The starting design is a nanobody modelled against the helices of a HEAT repeat domain-containing protein from Actinomadura. Both chains are numbered sequentially, without an antibody numbering scheme.

Target sequence: MREHADAYAGELIGEFAAEADDGLRCLLLELIAEARAPEALGVFRDQLESPDESLRFWAVRGLEMLDSREAEQVLERAREDGWIA

Starting nanobody: EVQLLESGGGLVQAGDSLRLSCAASGRTFGTFLSGWFRQAPGKEREFVAAITVIPGITYYADSVKGRFTISRDNAKNTVYLQMNSLKPEDTAIYYCAARDLRYSIRSGGLLGMDYWGQGTQVTVSS

Predicted structure:
Amino acid sequence: MREHADAYAGELIGEFAAEADDGLRCLLLELIAEARAPEALGVFRDQLESPDESLRFWAVRGLEMLDSREAEQVLERAREDGWIA
Amino acid sequence: EVQLLESGGGLVQAGDSLRLSCAASGRTFGTFLSGWFRQAPGKEREFVAAITVIPGITYYADSVKGRFTISRDNAKNTVYLQMNSLKPEDTAIYYCAARDLRYSIRSGGLLGMDYWGQGTQVTVSS
């Protein structure tokens, strides 16, 4: 069945926000990145400063996969601030 | 369709190891997110471990990290959960689950898992 892609991504984003287990958070963030949902931009931005290496990795990959001007600006700011290379 | 069959559960003592297997029939795991969940009596089903298709990244719940290892043998169409240093709190029914990662269908289940096995009991005595 064809569904709204943003509804699916919205559910994943909600689960990520509510989840305390870092292992599951990393998996959720990968799934969110694969969904390529523009509404996830804030989630990725917030995780660029995470102490967890896997969360940082998927934050960067998620922003790259969105491939939008907004996402690129977030990446550029993070590079200037020294969070990523 | 895919059918998942877990095996390898049993009664062990704290500190022991146990290996669970999940064999898939019908289709290969090559396009599926695969994982293990567990449910103790009176509790909600919880995430244990998962392995992605490509590049095969593994994820673990905080409570099992360092003790459990998920792996996949694509030739045997089987996913494994190696459980070391077992504790009484690991006692649960363990379920294998899988999701087709093509993104065309919303599932609504845990992590969007489409397929579930019947479960295998693991009991860890002190």
């Amino acid at each position: 069945m064809r569904e709204h892609a943003d509804a699916y991504a919205g559910e994943l984003i909600g689960e990520f926000a509510a989840e305390a287990d870092d292992g599951l958070r990393c998996l959720l963030l990968e799934l969110i990145a694969e969904a390529r949902a523009p509404e996830a931009l804030g989630v990725f931005r917030d995780q660029l400063e995470s102490p967890d290496e896997s969360l940082r990795f998927w934050a960067v990959r998620g922003l790259e996969m969105l491939d939008s001007r907004e996402a690129e600006q977030v990446l550029e700011r993070a590079r200037e601030d020294g969070w990523i290379a | 369709e895919v059918q998942l069959l877990e095996s390898g559960g049993g009664l062990v003592q704290a500190g022991d190891s146990l290996r669970l297997s999940c064999a898939a029939s019908g289709r290969t795991f090559g396009t599926f997110l695969s994982g293990w969940f567990r449910q103790a009596p009176g509790k909600e089903r919880e995430f244990v471990a998962a392995i992605t298709v490509i590049p095969g990244i593994t994820y673990y719940a905080d409570s099992v990290k360092g003790r459990f290892t998920i792996s996949r043998d694509n030739a045997k169409n089987t996913v494994y959960l190696q459980m070391n240093s077992l504790k009484p709190e690991d006692t649960a029914i363990y379920y294998c689950a899988a999701r087709d990662l093509r993104y065309s269908i919303r599932s609504g289940g845990l992590l969007g898992m489409d397929y579930w096995g019947q479960g295998t009991q693991v009991t860890v005595s002190s």

Binder residues L33 in CDR1, F47 in the framework and L111 in CDR3 share a hydrophobic patch formed by target L24, L27, L28 and L31. In CDR2, T52 rests on target E30, while Y59 lies against C26 and L27 and hydrogen-bonds to E30 and W58. CDR3 residue R99 hydrogen-bonds to target Y8, and framework D62 meets the target backbone around D21 to G23, close to like charges. Every structure and outcome here comes from computer prediction, with no experimental measurement behind it. Each variant is compared with the baseline, the best design up to that point.

The first variant changes L to A at position 33 and I to V at position 57. L33 sits against target L27 and L31, while I57 in CDR2 grazes W58. The pair is expected to reduce affinity, and the starting design remains the baseline. The variant cannot be placed reliably on the target. Both side chains shrink, but the alanine probably costs more, since it cannot cover the two leucines.

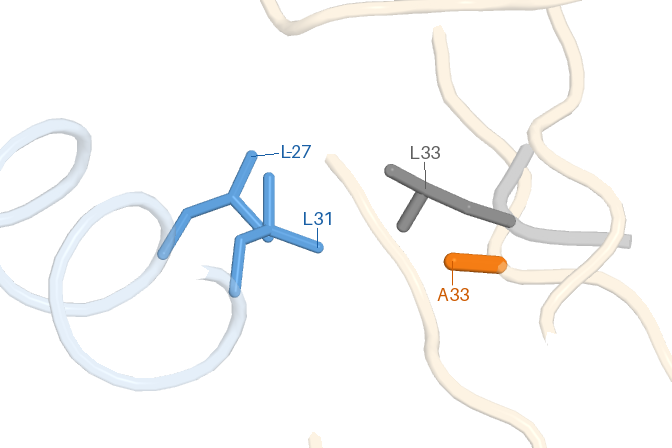
L to A at position 33 beside target L27 and L31, with the old side chain gray, the new one orange and target residues blue. Each close-up shows one of several predicted models, with close polar atoms joined by dashes; only those that persist from model to model count as bonds in the text.

Next come I to M at position 57 and I to L at position 105. I57 only brushes target W58, and I105 in CDR3 has no consistent partner. Together they are expected to enhance affinity, and both enter the baseline. M57 lightly touches target E30 and W58, and L105 settles against H4. Moving the branch away from the backbone may help the leucine reach the target, although the two contributions cannot be separated.

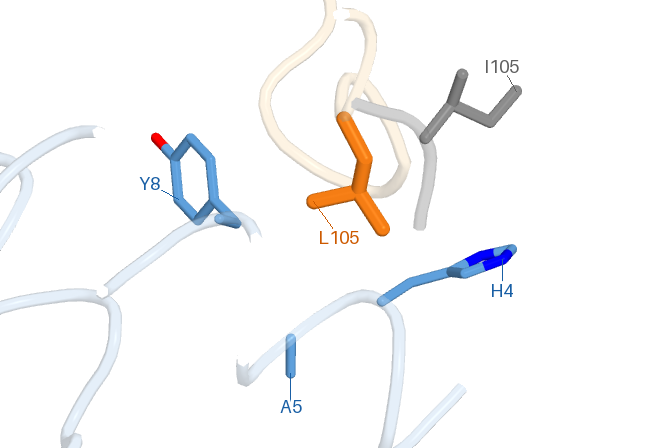
I to L at position 105, with the old binder overlaid on the new pose near target H4, A5 and Y8.

In CDR3, R to G at position 106 is paired with L to F at position 111. R106 makes no lasting contact, whereas L111 nestles among target L24, L27 and L28. A reduction in affinity is expected, so neither is kept. G106 skims target R2 and H4, and F111 retains only L24. Binder F47 and R99 pick up contacts, but D62 loses its backbone hydrogen bonds to target D22 and G23. A flat ring may fit this patch less well than leucine, and glycine may loosen the loop.

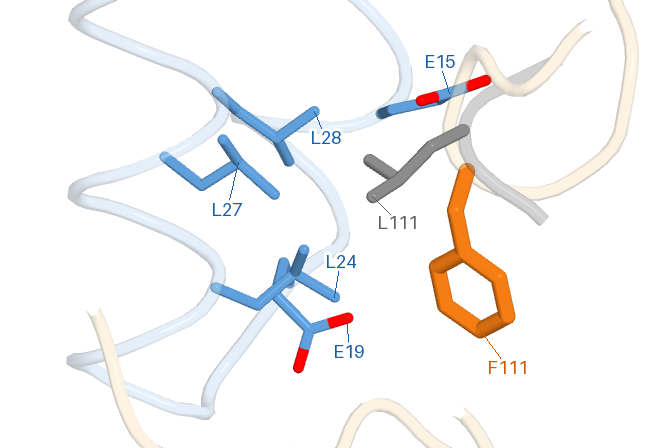
L to F at position 111, with target L24, L27 and L28 among the residues shown.

Another variant changes P to K at position 55 in CDR2 and S to N at position 104 in CDR3. The proline has no regular contact, and the serine just reaches target Y8. This is expected to reduce affinity sharply and is set aside. No dependable pose emerges, and the sparse original contacts do not explain the loss.

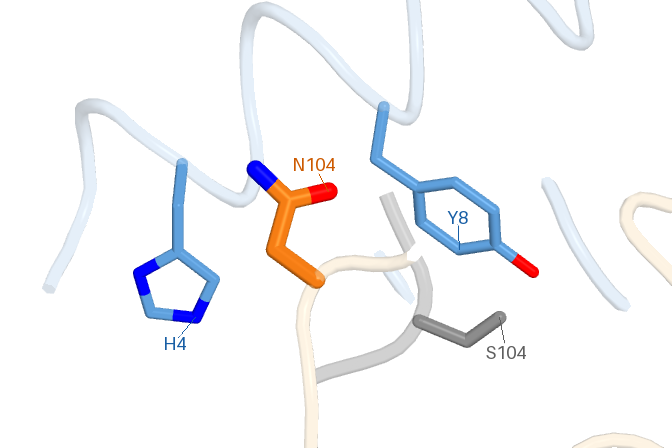
S to N at position 104 near target H4 and Y8.

Y to V at position 59 comes with R to Y at position 99. In the baseline, Y59 lies on target C26, L27 and E30 and hydrogen-bonds to E30 and W58, while R99 leans on Y8. The changes are expected to reduce affinity greatly and are dropped. The placement becomes uncertain. Valine lacks both the ring and the hydroxyl of tyrosine, a plausible cause, though losing the arginine may also matter.

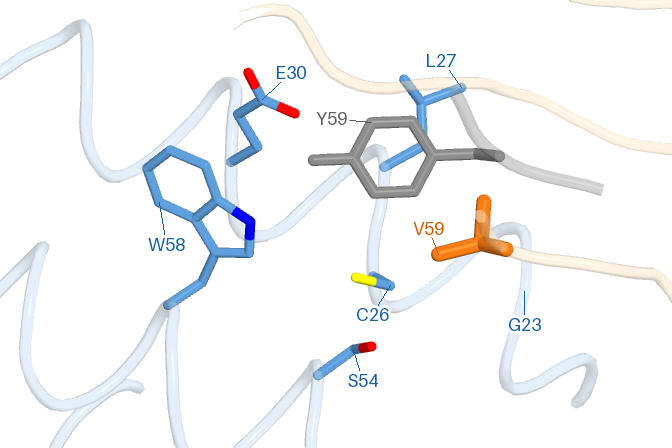
Y to V at position 59, surrounded by target C26, L27, E30 and W58.

Two CDR2 changes follow, P to Y at position 55 and Y to R at position 59. Of the original residues, only Y59 engages the target, between C26, L27, E30 and W58. Here too affinity is expected to fall steeply, leaving the baseline intact. There is no reliable complex to inspect. Arginine could in principle pair with target E30, but it probably cannot reproduce tyrosine's combination of flat surface and precisely placed hydroxyl.

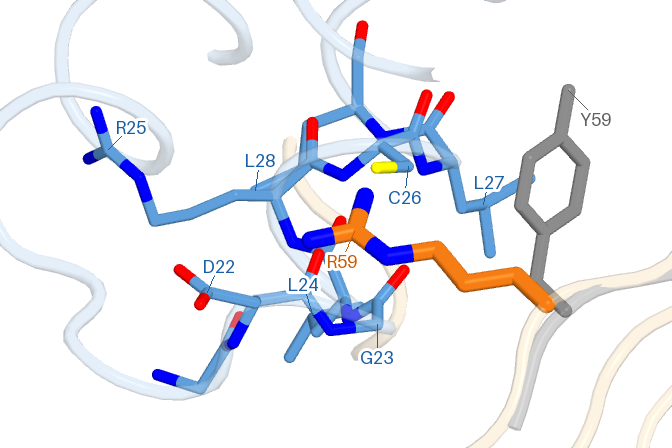
Y to R at position 59, with the variant overlaid on the earlier pose near target G23, C26 and L27.

P to E at position 55 is combined with L to R at position 105. P55 stands clear of the target, and L105 rests on its H4. Affinity is expected to stay about the same, and the baseline stands. E55 also finds no partner, while R105 lies against target Y8. Proline is therefore not indispensable at 55, and position 105 appears able to trade one aromatic neighbour for another.

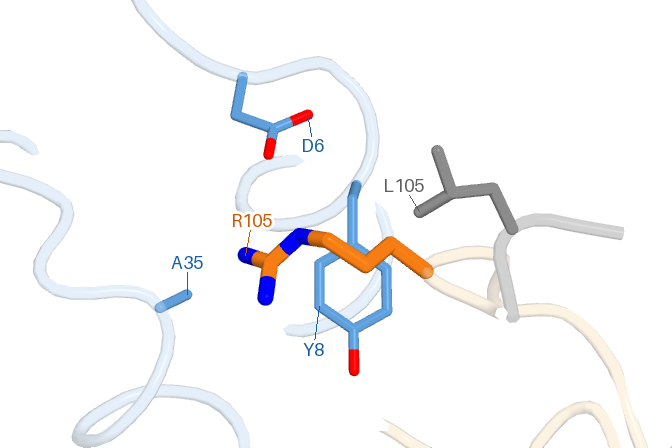
L to R at position 105, with the old binder overlaid on the new pose near target D6, Y8 and A35.

The next variant has M to K at position 57 and S to Y at position 107 in CDR3. M57 has only glancing contact with target E30 and W58, as does S107 with E11. No appreciable shift in affinity is expected, and neither change is adopted. K57 lies along target W58, and Y107 spreads over Y8, E11, L12, E15 and L28, with a backbone hydrogen bond to E11. The broader contact brings no net gain, perhaps because covering charged groups carries a desolvation cost.

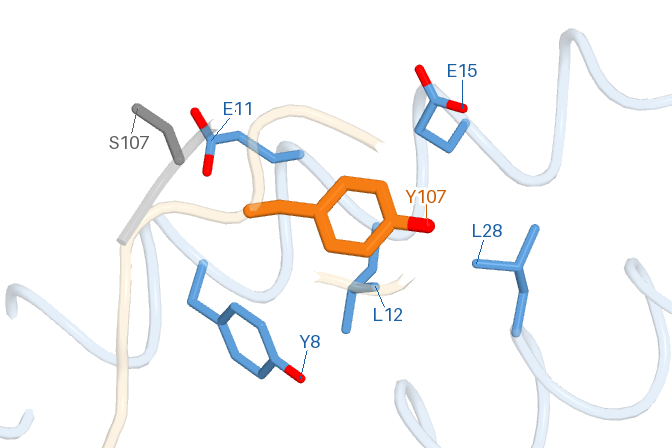
S to Y at position 107, with the old binder overlaid on the new pose beside target Y8, E11, L12, E15 and L28.

P to R at position 55 accompanies L to F at position 101 in CDR3. The proline lacks a steady partner, but L101 touches target L31. This combination is expected to reduce affinity substantially and is discarded. Its pose is unresolved. Phenylalanine may crowd the leucine patch, or arginine may be unwelcome at 55, where lysine also accompanied a large predicted loss and glutamate did not.

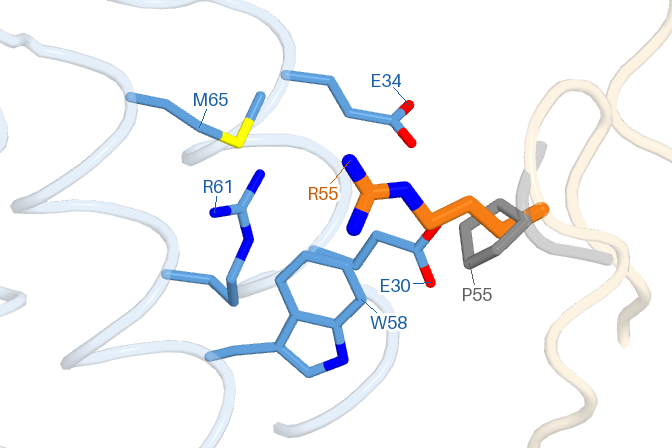
P to R at position 55, with target E30, E34, W58 and R61 shown.

S to N at position 104 returns, now with S to R at position 107. These serines graze target Y8 and E11, respectively. The expected affinity is essentially unchanged, so the baseline holds. N104 has no stable contact, and R107 only skims target E11 despite their opposite charges. Since asparagine is tolerated here, K55 becomes the likelier cause of the earlier loss involving N104.

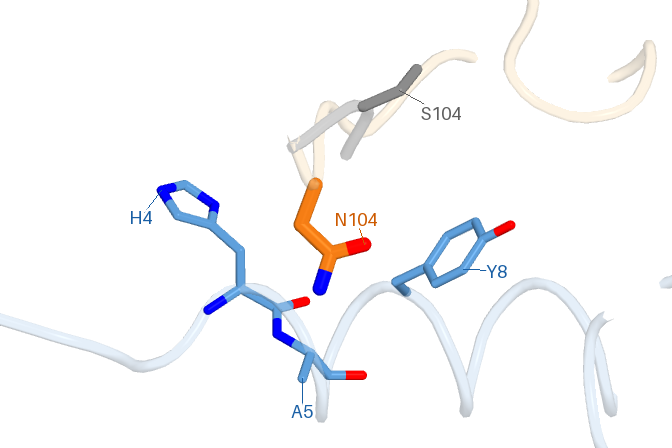
S to N at position 104, shown with target H4, A5 and Y8.

A further variant changes A to D at position 50 in CDR2 and L to Y at position 105. A50 lies at the edge of target L27, and L105 contacts H4. A large reduction in affinity is expected, and both are left behind. The binder has no trustworthy placement. Position 105 has already accepted a long arginine, so suspicion falls more on the aspartate, which would put a charge against the hydrophobic patch.

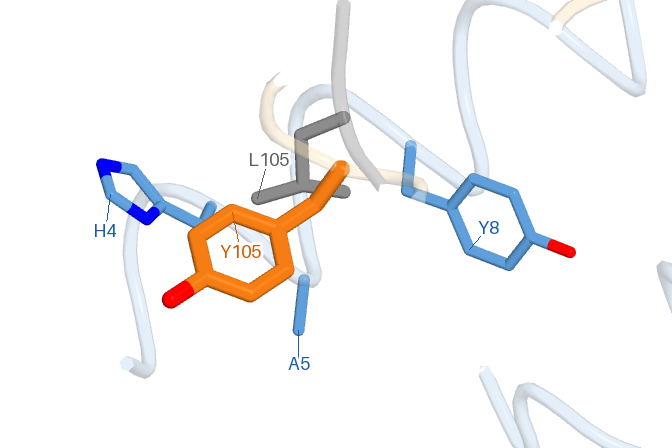
L to Y at position 105, with the variant overlaid on the earlier pose near target H4, A5 and Y8.

T to N at position 52 is tested with S to T at position 107. T52 presses against target E30, and S107 makes slight contact with E11. These changes are expected to enhance affinity, and both join the baseline. N52 adds a hydrogen bond to target E30. T107 fits against Y8, E11 and L12 and hydrogen-bonds to E11 and E15. Small hydrogen-bond donors seem well matched to these glutamates, though either change could supply the gain.

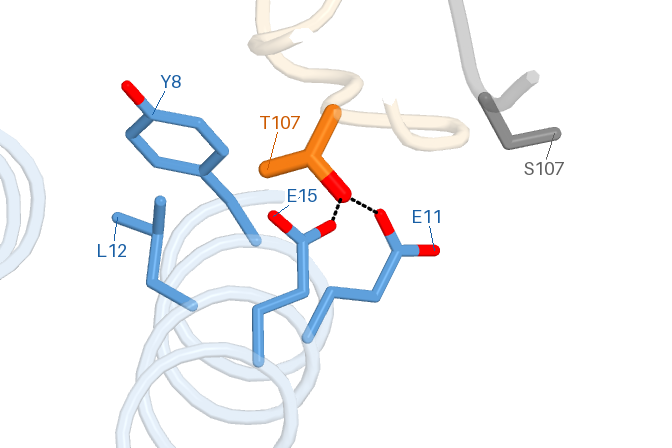
S to T at position 107, with the old binder overlaid on the new pose beside target Y8, E11, L12 and E15.

Within CDR3, R to F at position 102 is paired with G to E at position 109. R102 has no persistent contact, while the G109 backbone hydrogen-bonds to target E15. The pair is expected to reduce affinity markedly and is not retained. F102 stays off the target, and E109 loses the hydrogen bond and merely brushes target E11. Binder L110 gains contact with E15, but T107 loses its contact with Y8 and its backbone bond to E11. Charge repulsion and the loss of glycine's flexibility are both plausible reasons.

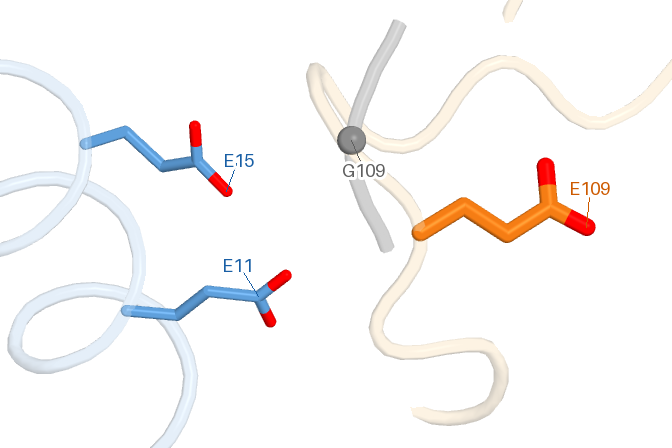
G to E at position 109 near target E11 and E15.

Y to A at position 103 comes with L to T at position 111. Y103 in CDR3 has no steady partner, while L111 contacts target L24, L27 and L28. Affinity is expected to drop considerably, and the baseline is unaltered. No credible pose results. The likelier cause is threonine, which is shorter and more polar than the leucine it replaces among nonpolar neighbours.

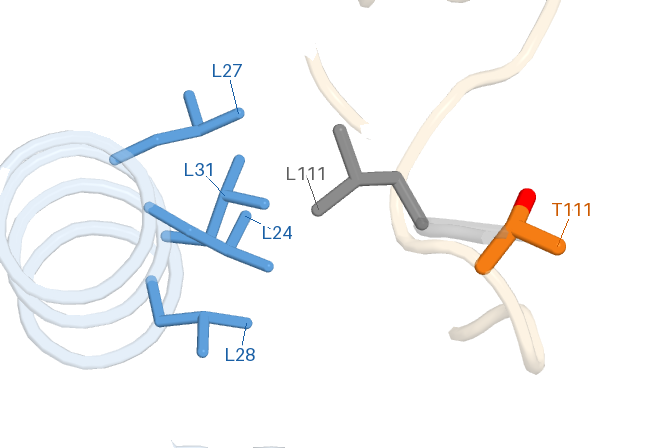
L to T at position 111 beside target L24, L27, L28 and L31.

T to K at position 107 is then combined with L to H at position 111. T107 engages target Y8, E11, L12 and E15, and L111 occupies the leucine patch. The variant is expected to reduce affinity severely and is passed over. Neither new residue holds a contact, and binder L105 leaves target H4. CDR3 appears to lose two footholds at once, with polar histidine probably a poor match for the leucines.

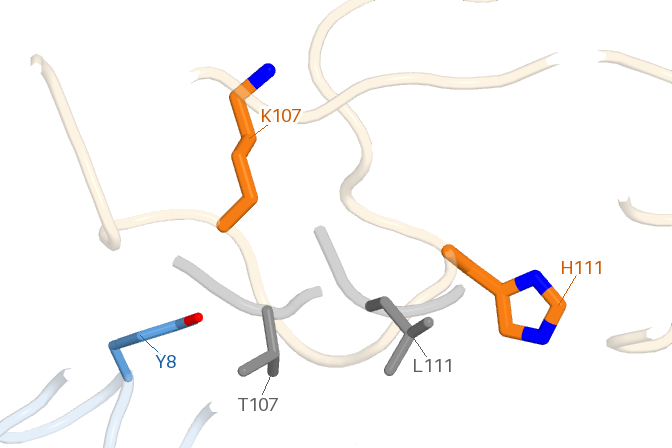
T to K at position 107 and L to H at position 111, with the old binder overlaid on the new pose near target Y8.

Also in CDR3, R to L at position 106 accompanies G to Y at position 108. R106 lightly touches target Y8, and G108 skirts E11 and E15. The expected effect is reduced affinity, so neither is carried forward. The binder shifts, with L106 grazing target M1 and Y108 lying on H4 and Y8 and hydrogen-bonding to the H4 backbone. Binder F47 and I54 gain contacts, while D62 and L105 lose some. Accommodating a ring in place of glycine may displace the loop at a net cost.

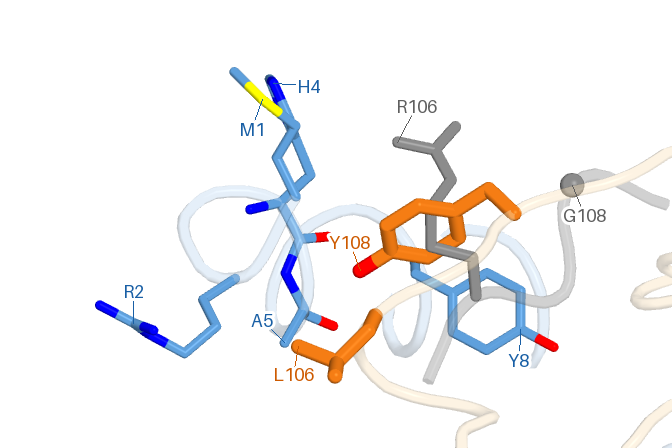
G to Y at position 108 and R to L at position 106, with the old binder overlaid on the new pose near target M1, H4 and Y8.

N to S at position 52 is paired with Y to N at position 103. N52 both rests on and hydrogen-bonds to target E30, and Y103 has no regular contact. This variant is expected to enhance affinity greatly and becomes the baseline. S52 keeps the hydrogen bond with less bulk, while N103 remains free of the target. Binder L33, F47 and A50 gain packing on target E30, G23 and L27, respectively, although D62 and T107 give up some contacts. The smaller serine may let the surfaces close together, but an effect of N103 on the loop cannot be excluded.

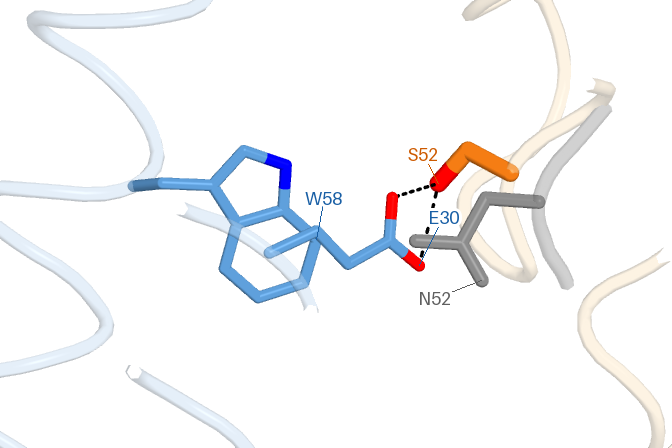
N to S at position 52, with the old binder overlaid on the new pose beside target E30 and W58.

That design is the best overall, with a confidently modelled interface and a predicted affinity far above that of the start. It carries S52, M57, N103, L105 and T107.

Final nanobody: EVQLLESGGGLVQAGDSLRLSCAASGRTFGTFLSGWFRQAPGKEREFVAAISVIPGMTYYADSVKGRFTISRDNAKNTVYLQMNSLKPEDTAIYYCAARDLRNSLRTGGLLGMDYWGQGTQVTVSS

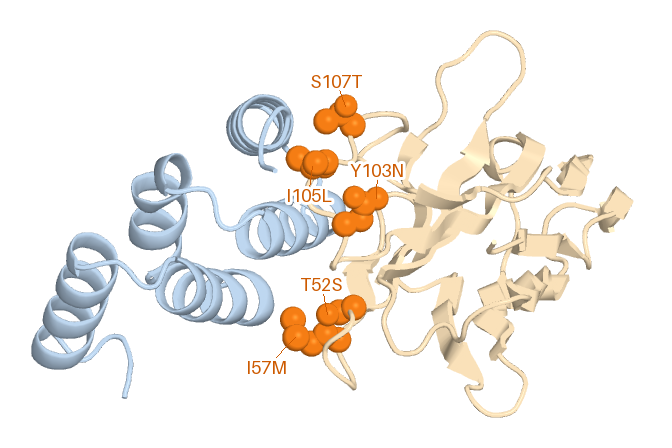
The whole final complex, with the target pale blue, the binder pale orange and side chains that differ from the start as orange spheres.

The predictions favor a binder that covers the target's leucine patch, centred on L27, with closely fitting nonpolar side chains: L33, F47, a small A50 and L111. Around target E30 they favor hydrogen-bonding groups, namely a compact serine at binder position 52, the V53 backbone and Y59, which also bonds to target W58. At the margins, binder I54 and M57 cover target F57, L101 meets E34, and D62 bonds to the backbone near D21. R99, T107 and the L111 backbone hold target Y8, while the more tolerant position 105 ends up against M1.

The predictions disfavor variants that shrink L33, replace Y59 or L111, put a charge at position 50 or a positive one at 55, or exchange G108 and G109 for bulky or acidic residues. Because the changes come in pairs, these individual assignments remain inferences. Overall, this target appears to reward a snug hydrophobic centre bordered by well-placed hydrogen bonds more than added contact area.